Engineer: We have a 94-residue minibinder against a bacterial clan AA aspartic protease.

The target sequence: MSKNGVGHFQTKGSLNGRPISVLIDTGASSTVFNFNLAREMNLPMTKLSMFGGGAGAAKLEIHQIQDARFVVGNVAPQIRALLAIDLTHVNQAGALKGLLPIDAVLGADALETHAAVIDYGSSSLYLKI

The starting binder: MKEYLATFTFEDGSTDTRKVKAKDAVDAFEKIDKIFDEDPELNKYSREDVSVSIFFKSENGELNRLFVFKGFSSDKESISKFLKNAKVINLSPQ

Modelled complex:
């Protein structure tokens, strides 16, 4: 999380119609969903042969969610792969700061595809459709 | 109305920063564009040779960049079209 997770925006979204909390993070290269949520929802997933996290850090397995519909606000963003990763660490760090857990991170893959502009003055996300 | 800043950067590397009170990014862009057209100290430069950075200035003084225009006239047309046609999602602080 940029700046240790402080100062990010969030919004409401849905995954297969289930309401979810979505963090907007220009510092995240990929859009990801909490693996625990995807598992709880019994979403079909394929484990990928790569890992998240930094060198020398704990490895986080990456799965790809199959055939799910992701909506943010009133937009279904174009995302090449819906990825799932364990967000326990992120949510634990947020909890220490009094933040509610997040279910997903909307990352640079979606933001760049949609030429996103974040307007901090009106707390608005502009997406090219 | 909130405070936005526009920093114009000219061919010689000099800059000029203007303040605008606007309700959102669309309003800010339109006001900044008008300021350029109405101010001889700015429009003595060709729009194609001017870069513009637009920032939101928060109450604590922090500047958050919204977008940068390169070739102000050329980028203006693209940005105006984008802002008019974009889907807008309301955000809240985490």
């Amino acid at each position: 999380m940029s700046k240790n997770g402080v100062g990010h925006f969030q919004t409401k979204g849905s995954l297969n119609g289930r309401p979810i909390s979505v963090l907007i993070d220009t510092g995240a290269s990929s859009t990801v969903f909490n693996f625990n949520l995807a598992r709880e929802m019994n979403l079909p997933m394929t484990k990928l042969s790569m890992f998240g996290g930094g060198a020398g850090a704990a490895k986080l397995e990456i799965h790809q969610i199959q055939d799910a519909r992701f909506v943010v606000g009133n937009v279904a963003p174009q995302i090449r792969a819906l990825l799932a990763i364990d967000l326990t660490h992120v949510n634990q760090a947020g909890a220490l700061k009094g933040l509610l857990p997040i279910d997903a991170v909307l990352g640079a893959d979606a933001l760049e595809t949609h030429a996103a502009v974040i307007d901090y003055g009106s707390s608005s996300l502009y997406l090219k459709i | 109305m909130k405070e936005y800043l526009a920093t114009f950067t000219f061919e010689d590397g000099s800059t000029d920063t203007r303040k605008v009170k606007a309700k959102d990014a669309v309003d800010a862009f339109e006001k900044i564009d008008k300021i350029f057209d109405e101010d001889p100290e700015l429009n003595k430069y060709s729009r194609e040779d001017v870069s513009v950075s637009i920032f939101f200035k928060s109450e604590n003084g922090e500047l958050n960049r919204l977008f940068v225009f390169k070739g102000f006239s050329s980028d203006k047309e693209s940005i105006s079209k984008f802002l008019k046609n974009a889907k807008v999602i309301n955000l809240s602080p985490q």

How does it sit?

Analyst: The complexes are predicted and their interfaces rated by computation, so neither structures nor outcomes are measured. The binder's last strand and tail, Lys87 to Gln94, form backbone hydrogen bonds with the target, while its Ile89 and Leu91 settle among largely hydrophobic side chains. The binder's body covers the target's Val117 to Gly121 and Tyr126.

Engineer: Round 1 makes the binder mutations V88K and N90S. Val88 rests against target Tyr126, and Asn90 hydrogen-bonds through its backbone to target Thr11. What happens?

Analyst: Predicted affinity falls sharply, so the start remains the running best. No reliable pose emerges, and the two effects cannot be separated.

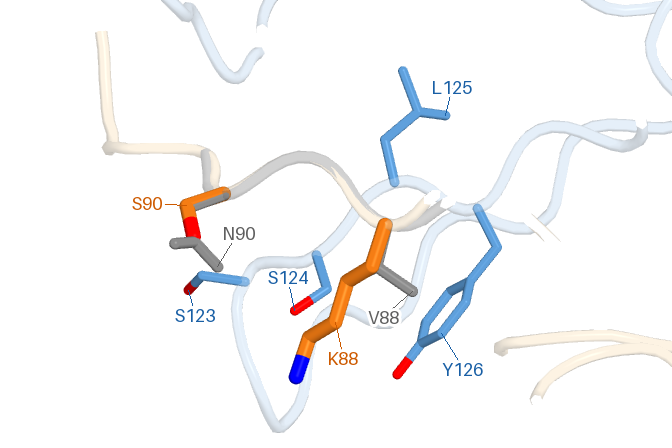
V88K and N90S near target Ser123 to Tyr126, with old side chains gray, new ones orange and target residues blue. Dashes in these pictures mark polar contacts in a single prediction; the text follows the consensus of the predictions, so the two can differ.

Engineer: Round 2 tries K23D and L91M. Lys23 grazes target Ser122, while Leu91 nestles among target Phe9, Thr11, Ile24 and Ser123 to Leu125.

Analyst: It ranks about the same and is not kept. Met91 retains those contacts except Thr11, suggesting that a flexible hydrophobic side chain can fit here.

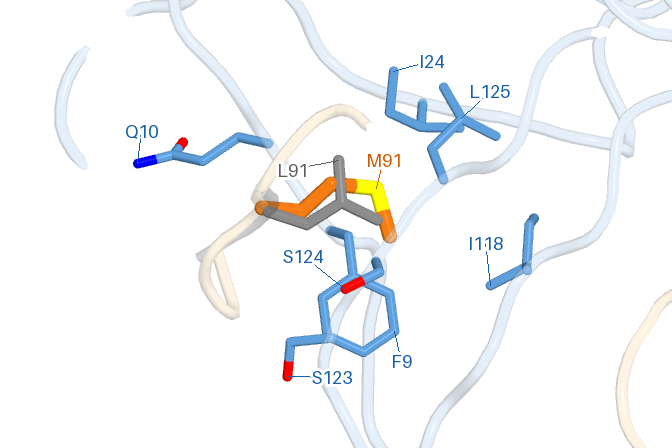
L91M among target Phe9, Ile24 and Leu125.

Engineer: Round 3 pairs F67Q with L83I. Phe67 touches target Val117, and Leu83 touches target Tyr126.

Analyst: The pair scores far below the running best, with no dependable pose to explain why. Beta-branched isoleucine may suit the binder's third helix poorly, but the glutamine could also be responsible.

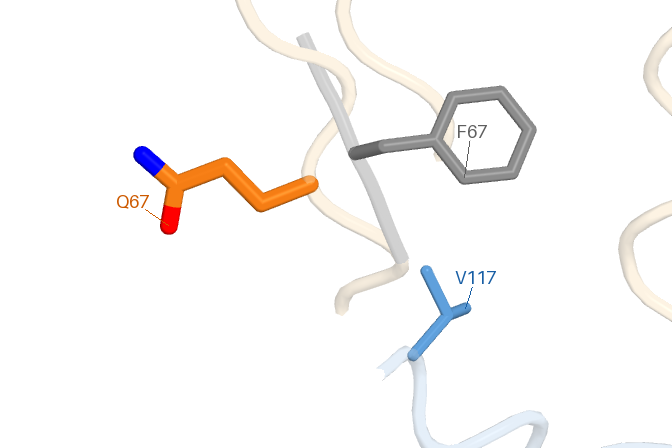
F67Q beside target Val117, with the variant laid onto the earlier pose.

Engineer: What about N64L and F69Q in round 4? Asn64 lies against target Tyr120, and Phe69 has no consistent contact.

Analyst: Predicted affinity rises, and both mutations enter the running best. Leu64 reaches target Asn4 and Val6 as well as Tyr120, and the binder's Phe82 and Leu83 add contacts with target Leu127 and Val117, respectively. Broader nonpolar contact may help, though F69Q could contribute indirectly.

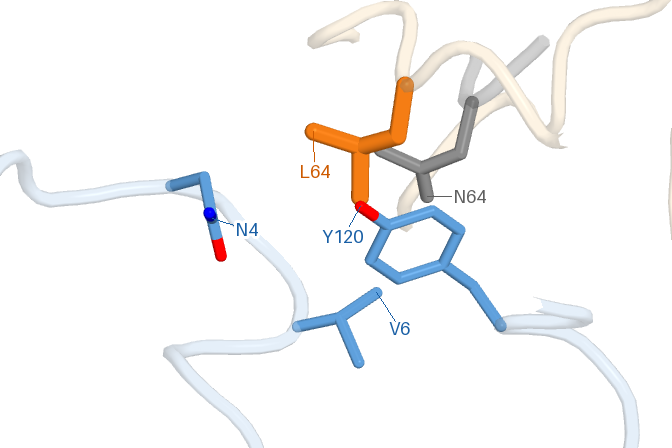
N64L with target Asn4, Val6 and Tyr120.

Engineer: Round 5 brings R65L and I89F. Arg65 skims target Ile118 and Tyr120, while Ile89 sits among target Thr11, Val72, Val75, Leu125 and Leu127.

Analyst: This is predicted to bind much worse. Phe89 trades target Thr11 for Gly73, and hydrogen bonds from binder Glu62 to target Gly5 and binder Pro93 to target Gln10 disappear. The ring may be too bulky, although losing Arg65 may matter too.

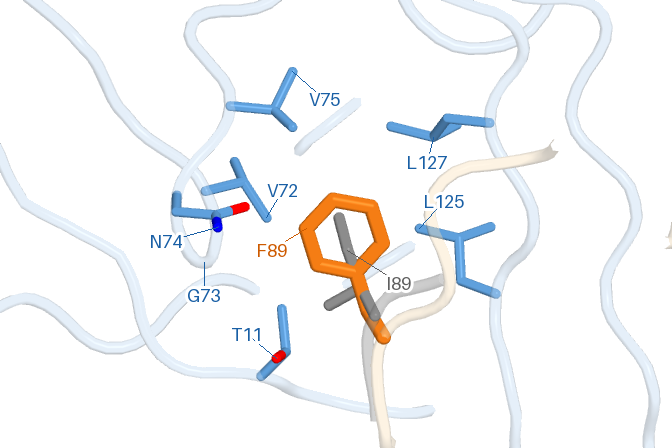
I89F among target Thr11, Val72, Val75 and Leu127.

Engineer: Round 6 combines F67W with L91M. Phe67 meets target Val117, and Leu91 fills the pocket by target Phe9 and Ile24.

Analyst: It ranks worse. Trp67 reaches target Thr26, Leu111, Glu112, Ala116 and Ile118, but binder Phe82 loses target Val117 and Leu127. Since L91M appeared tolerable earlier, the likelier cause is tryptophan displacing its neighbours.

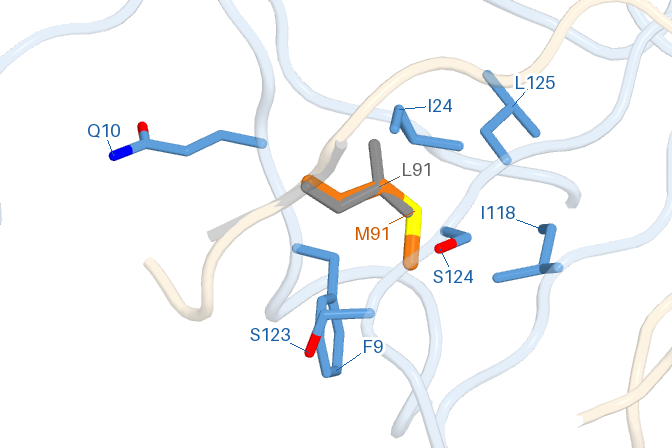
L91M near target Phe9, Ile24 and Ile118.

Engineer: Round 7 tests D24E and L64F. Asp24 brushes target Asp119 and Ser122, and Leu64 contacts target Asn4, Val6 and Tyr120.

Analyst: Predicted affinity decreases steeply. Phe64 keeps only Tyr120, Glu24 stays peripheral, and binder Glu62 loses its bond to target Gly5. The ring may fit poorly, or Asp24 may be better at capping the binder's first helix.

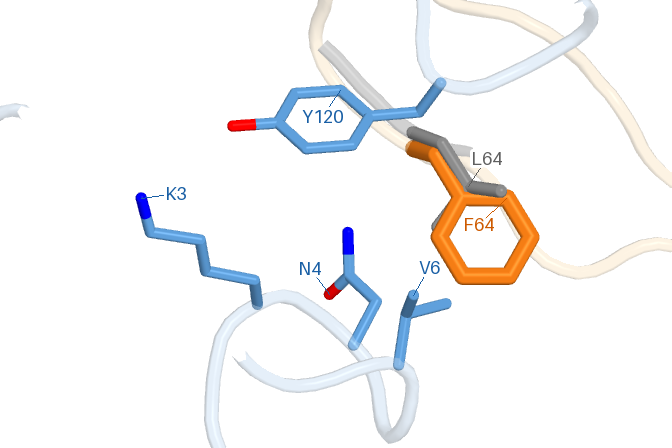
L64F near target Asn4, Val6 and Tyr120, with the old binder laid onto the new pose.

Engineer: Round 8 has N60L and L91I. Asn60 makes no lasting contact, while Leu91 touches target Thr11 and Leu125 within its pocket.

Analyst: The variant scores far below the running best. Ile91 loses both of those contacts, and binder Pro93 loses its bond to target Gln10. Branching nearer the backbone probably suits the pocket less, though N60L is not excluded.

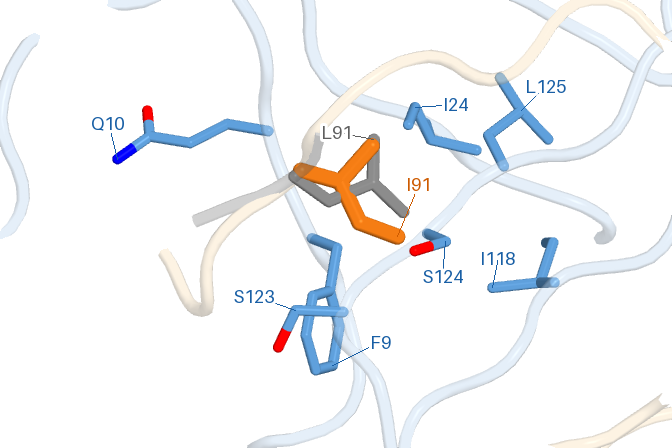
L91I among target Phe9, Ile24 and Leu125.

Engineer: Round 9 makes K2N and F67I. Lys2 touches target Gly121 and hydrogen-bonds to its backbone, and Phe67 leans on target Val117.

Analyst: It is predicted to bind better and becomes the running best. Asn2 preserves the Gly121 interactions, while Ile67 only grazes target Ala116 and Val117. The contacts do not explain the gain.

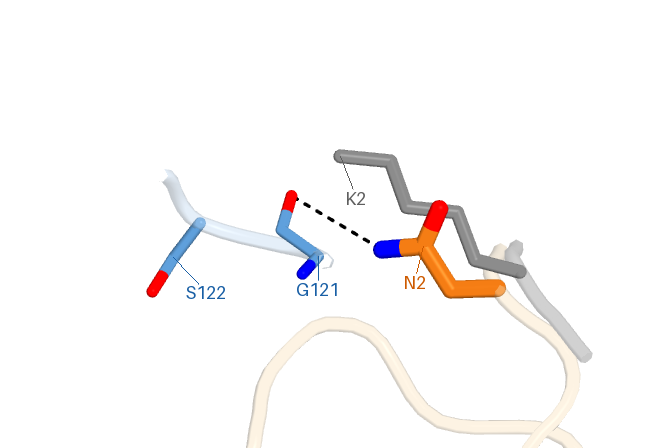
K2N beside target Gly121 and Ser122.

Engineer: How do S58Q and L66F fare in round 10? Ser58 has no regular partner. Leu66 lies along target Ile118 to Tyr120, pairing backbones with Ile118.

Analyst: Predicted affinity falls a long way. Gln58 just brushes target Val6, and Phe66 loses the backbone pairing. Binder Val68 also loses its backbone bond to target Ala116 and its contact with target Leu111, so the ring may be pushing this loop out of place.

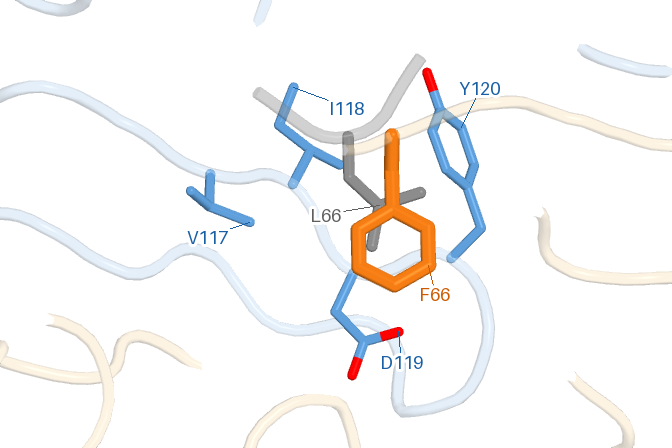
L66F along target Val117 to Tyr120.

Engineer: Round 11 tries I67M and L91P. Ile67 lightly touches target Ala116 and Val117, and Leu91, besides filling its pocket, pairs backbones with target Ser123.

Analyst: It ranks far worse, and its placement is uncertain. Proline has no backbone amide hydrogen to donate, so it plausibly disrupts that pairing, though I67M comes with it.

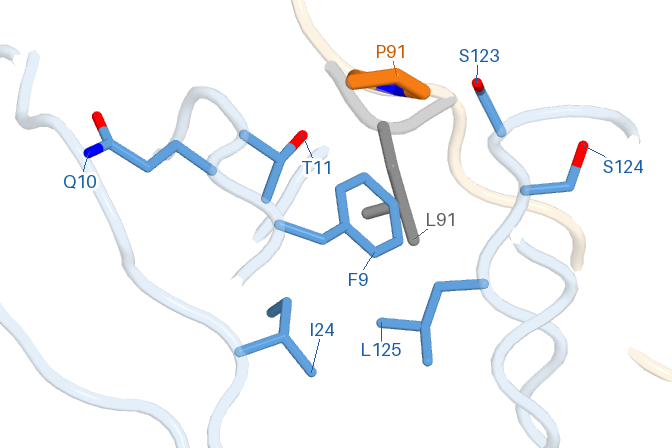
L91P near target Phe9, Thr11 and Ser123.

Engineer: Round 12 introduces F56P and L83K. Phe56 covers target Tyr120 and Gly121, and Leu83 meets target Tyr126.

Analyst: Predicted affinity decreases greatly, with no trustworthy pose. Proline could distort the binder's third strand, and lysine puts charge at a nonpolar contact. Either might suffice.

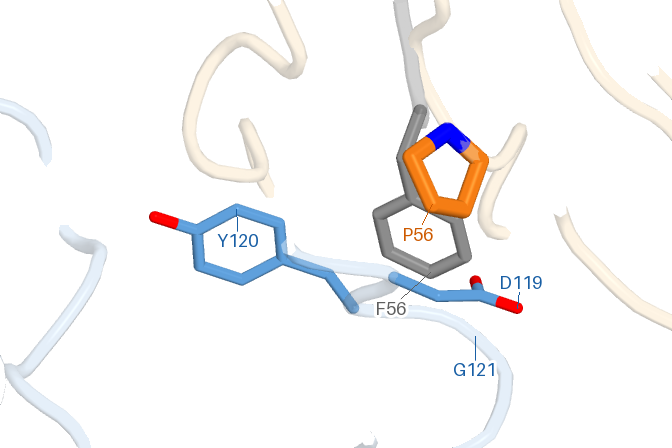
F56P beside target Asp119, Tyr120 and Gly121.

Engineer: Round 13 pairs Y4R with V88W. Tyr4 hydrogen-bonds to target Asp119, and Val88 rests on target Tyr126.

Analyst: This scores far below the running best, and the binder cannot be placed reliably. Tryptophan may crowd the strand, or arginine may fail to replace tyrosine despite the nearby negative charge.

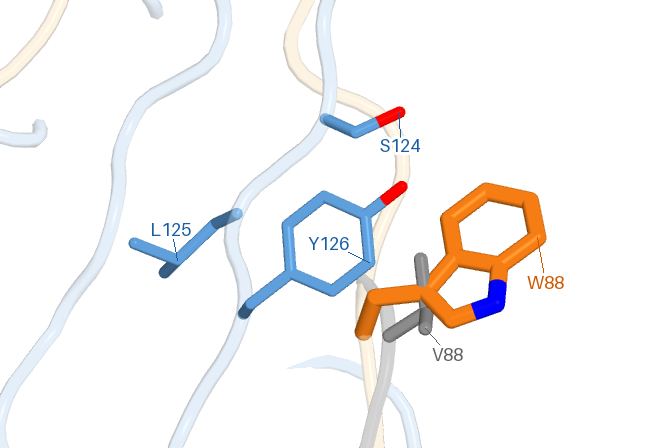
V88W by target Ser124, Leu125 and Tyr126.

Engineer: Round 14 uses V88I and L91R. Again Val88 touches target Tyr126, and Leu91 sits by target Phe9, Ile24 and Leu125.

Analyst: It is predicted to bind far worse and yields no convincing pose. Burying arginine's charge in a hydrophobic pocket seems a likelier cause than the conservative V88I.

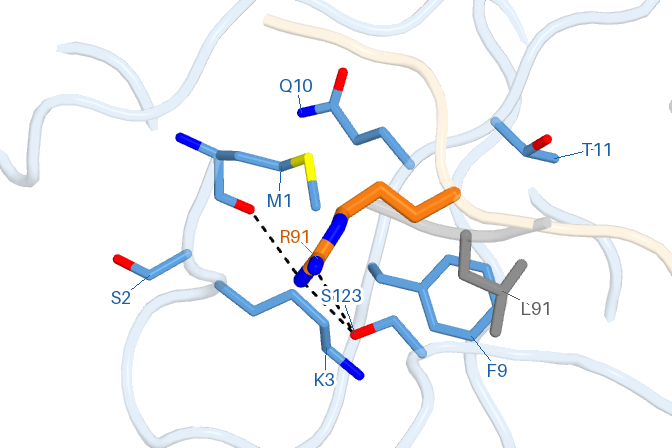
L91R with target Lys3, Phe9, Thr11 and Ser123.

Engineer: Round 15 makes L66S and L91F. Leu66 contacts target Ile118 to Tyr120, and Leu91 occupies the pocket beside target Phe9.

Analyst: Predicted affinity falls heavily. Phe91 adds target Ile118 and Tyr120 but loses Thr11, and Ser66 hardly reaches the target. The backbone bonds from binder positions 66 and 68 vanish, suggesting that serine is too small and polar to anchor the loop, though the ring may share the blame.

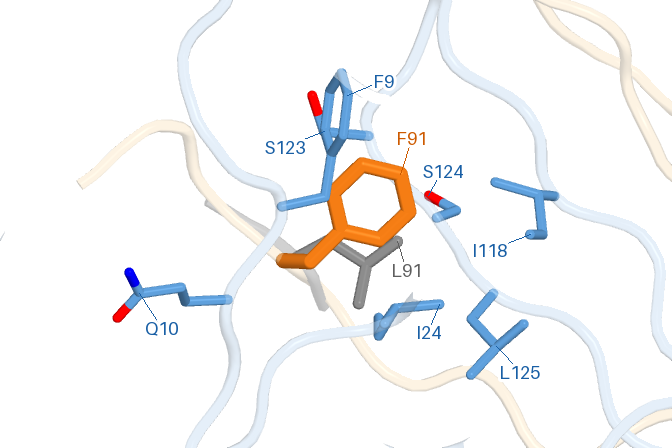
L91F among target Phe9, Ile24, Ile118 and Leu125.

Engineer: Round 16 combines F56Y and V88K. Phe56 lies over target Tyr120 and Gly121, and Val88 against target Tyr126.

Analyst: Predicted affinity increases, making this the running best. Tyr56 keeps the same partners, while Lys88 touches target Ser124 as well as Tyr126, perhaps laying its long chain along the ring. Neither earns the credit alone. V88K also appeared in round 1, which points to N90S as the trouble there, although the surrounding sequence has since changed.

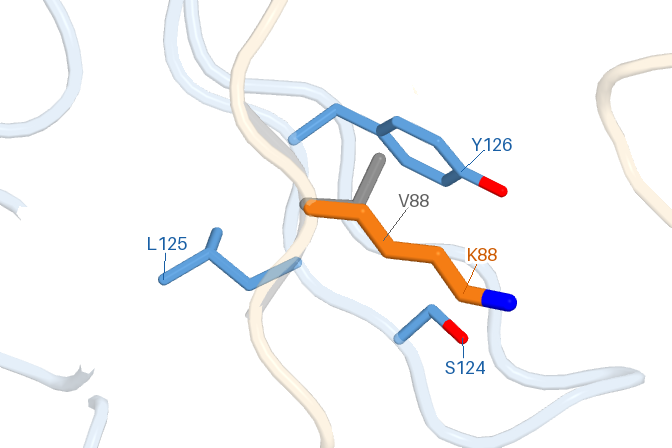
V88K beside target Ser124 and Tyr126.

Engineer: Which design is best overall?

Analyst: That one, carrying K2N, F56Y, N64L, F67I, F69Q and V88K. It ranks far better than the start, and its interface is predicted with confidence.

Its sequence: MNEYLATFTFEDGSTDTRKVKAKDAVDAFEKIDKIFDEDPELNKYSREDVSVSIFYKSENGELLRLIVQKGFSSDKESISKFLKNAKKINLSPQ

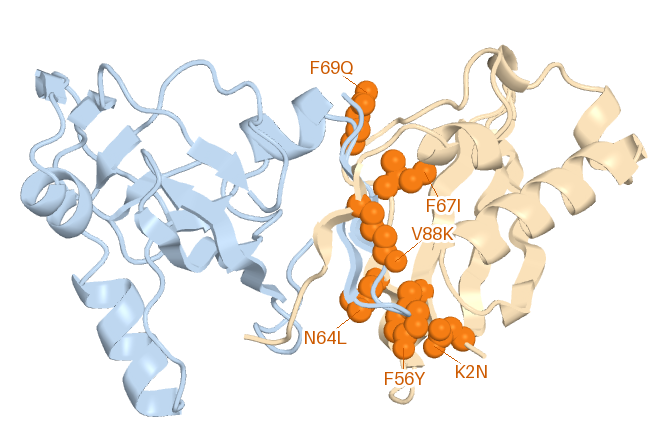
The final complex, with the target pale blue, the binder pale orange and side chains that differ from the start as orange spheres.

Engineer: So what does this target want from a binder?

Analyst: The predictions favor backbone pairing supported by aliphatic side chains of the right shape. Binder positions 87, 89 and 91 pair with target Leu127, Leu125 and Ser123, with isoleucine at 89 and leucine at 91, where methionine seems tolerated. Binder Leu66 and Val68 form another anchor at target Ile118 and Ala116.

Around these, the favored design has an aromatic ring at 56 and leucine at 64 against target Tyr120, and hydrogen-bond donors at 2 and 4 for target Gly121 and Asp119. Hydrophobic residues at 82 and 83 cover target Val117, isoleucine serves at 67, and lysine fits at 88 beside target Tyr126.

Because the mutations come in pairs, the warnings are inferences. The predictions disfavor proline at binder positions 56 and 91, charge at 83 or 91, beta branching at 91, serine at 66, tryptophan at 67 or 88, and rings at 64, 66, 89 or 91. They favor preserving the backbone bonds and neighbouring contacts over a larger side chain that simply touches more of the target.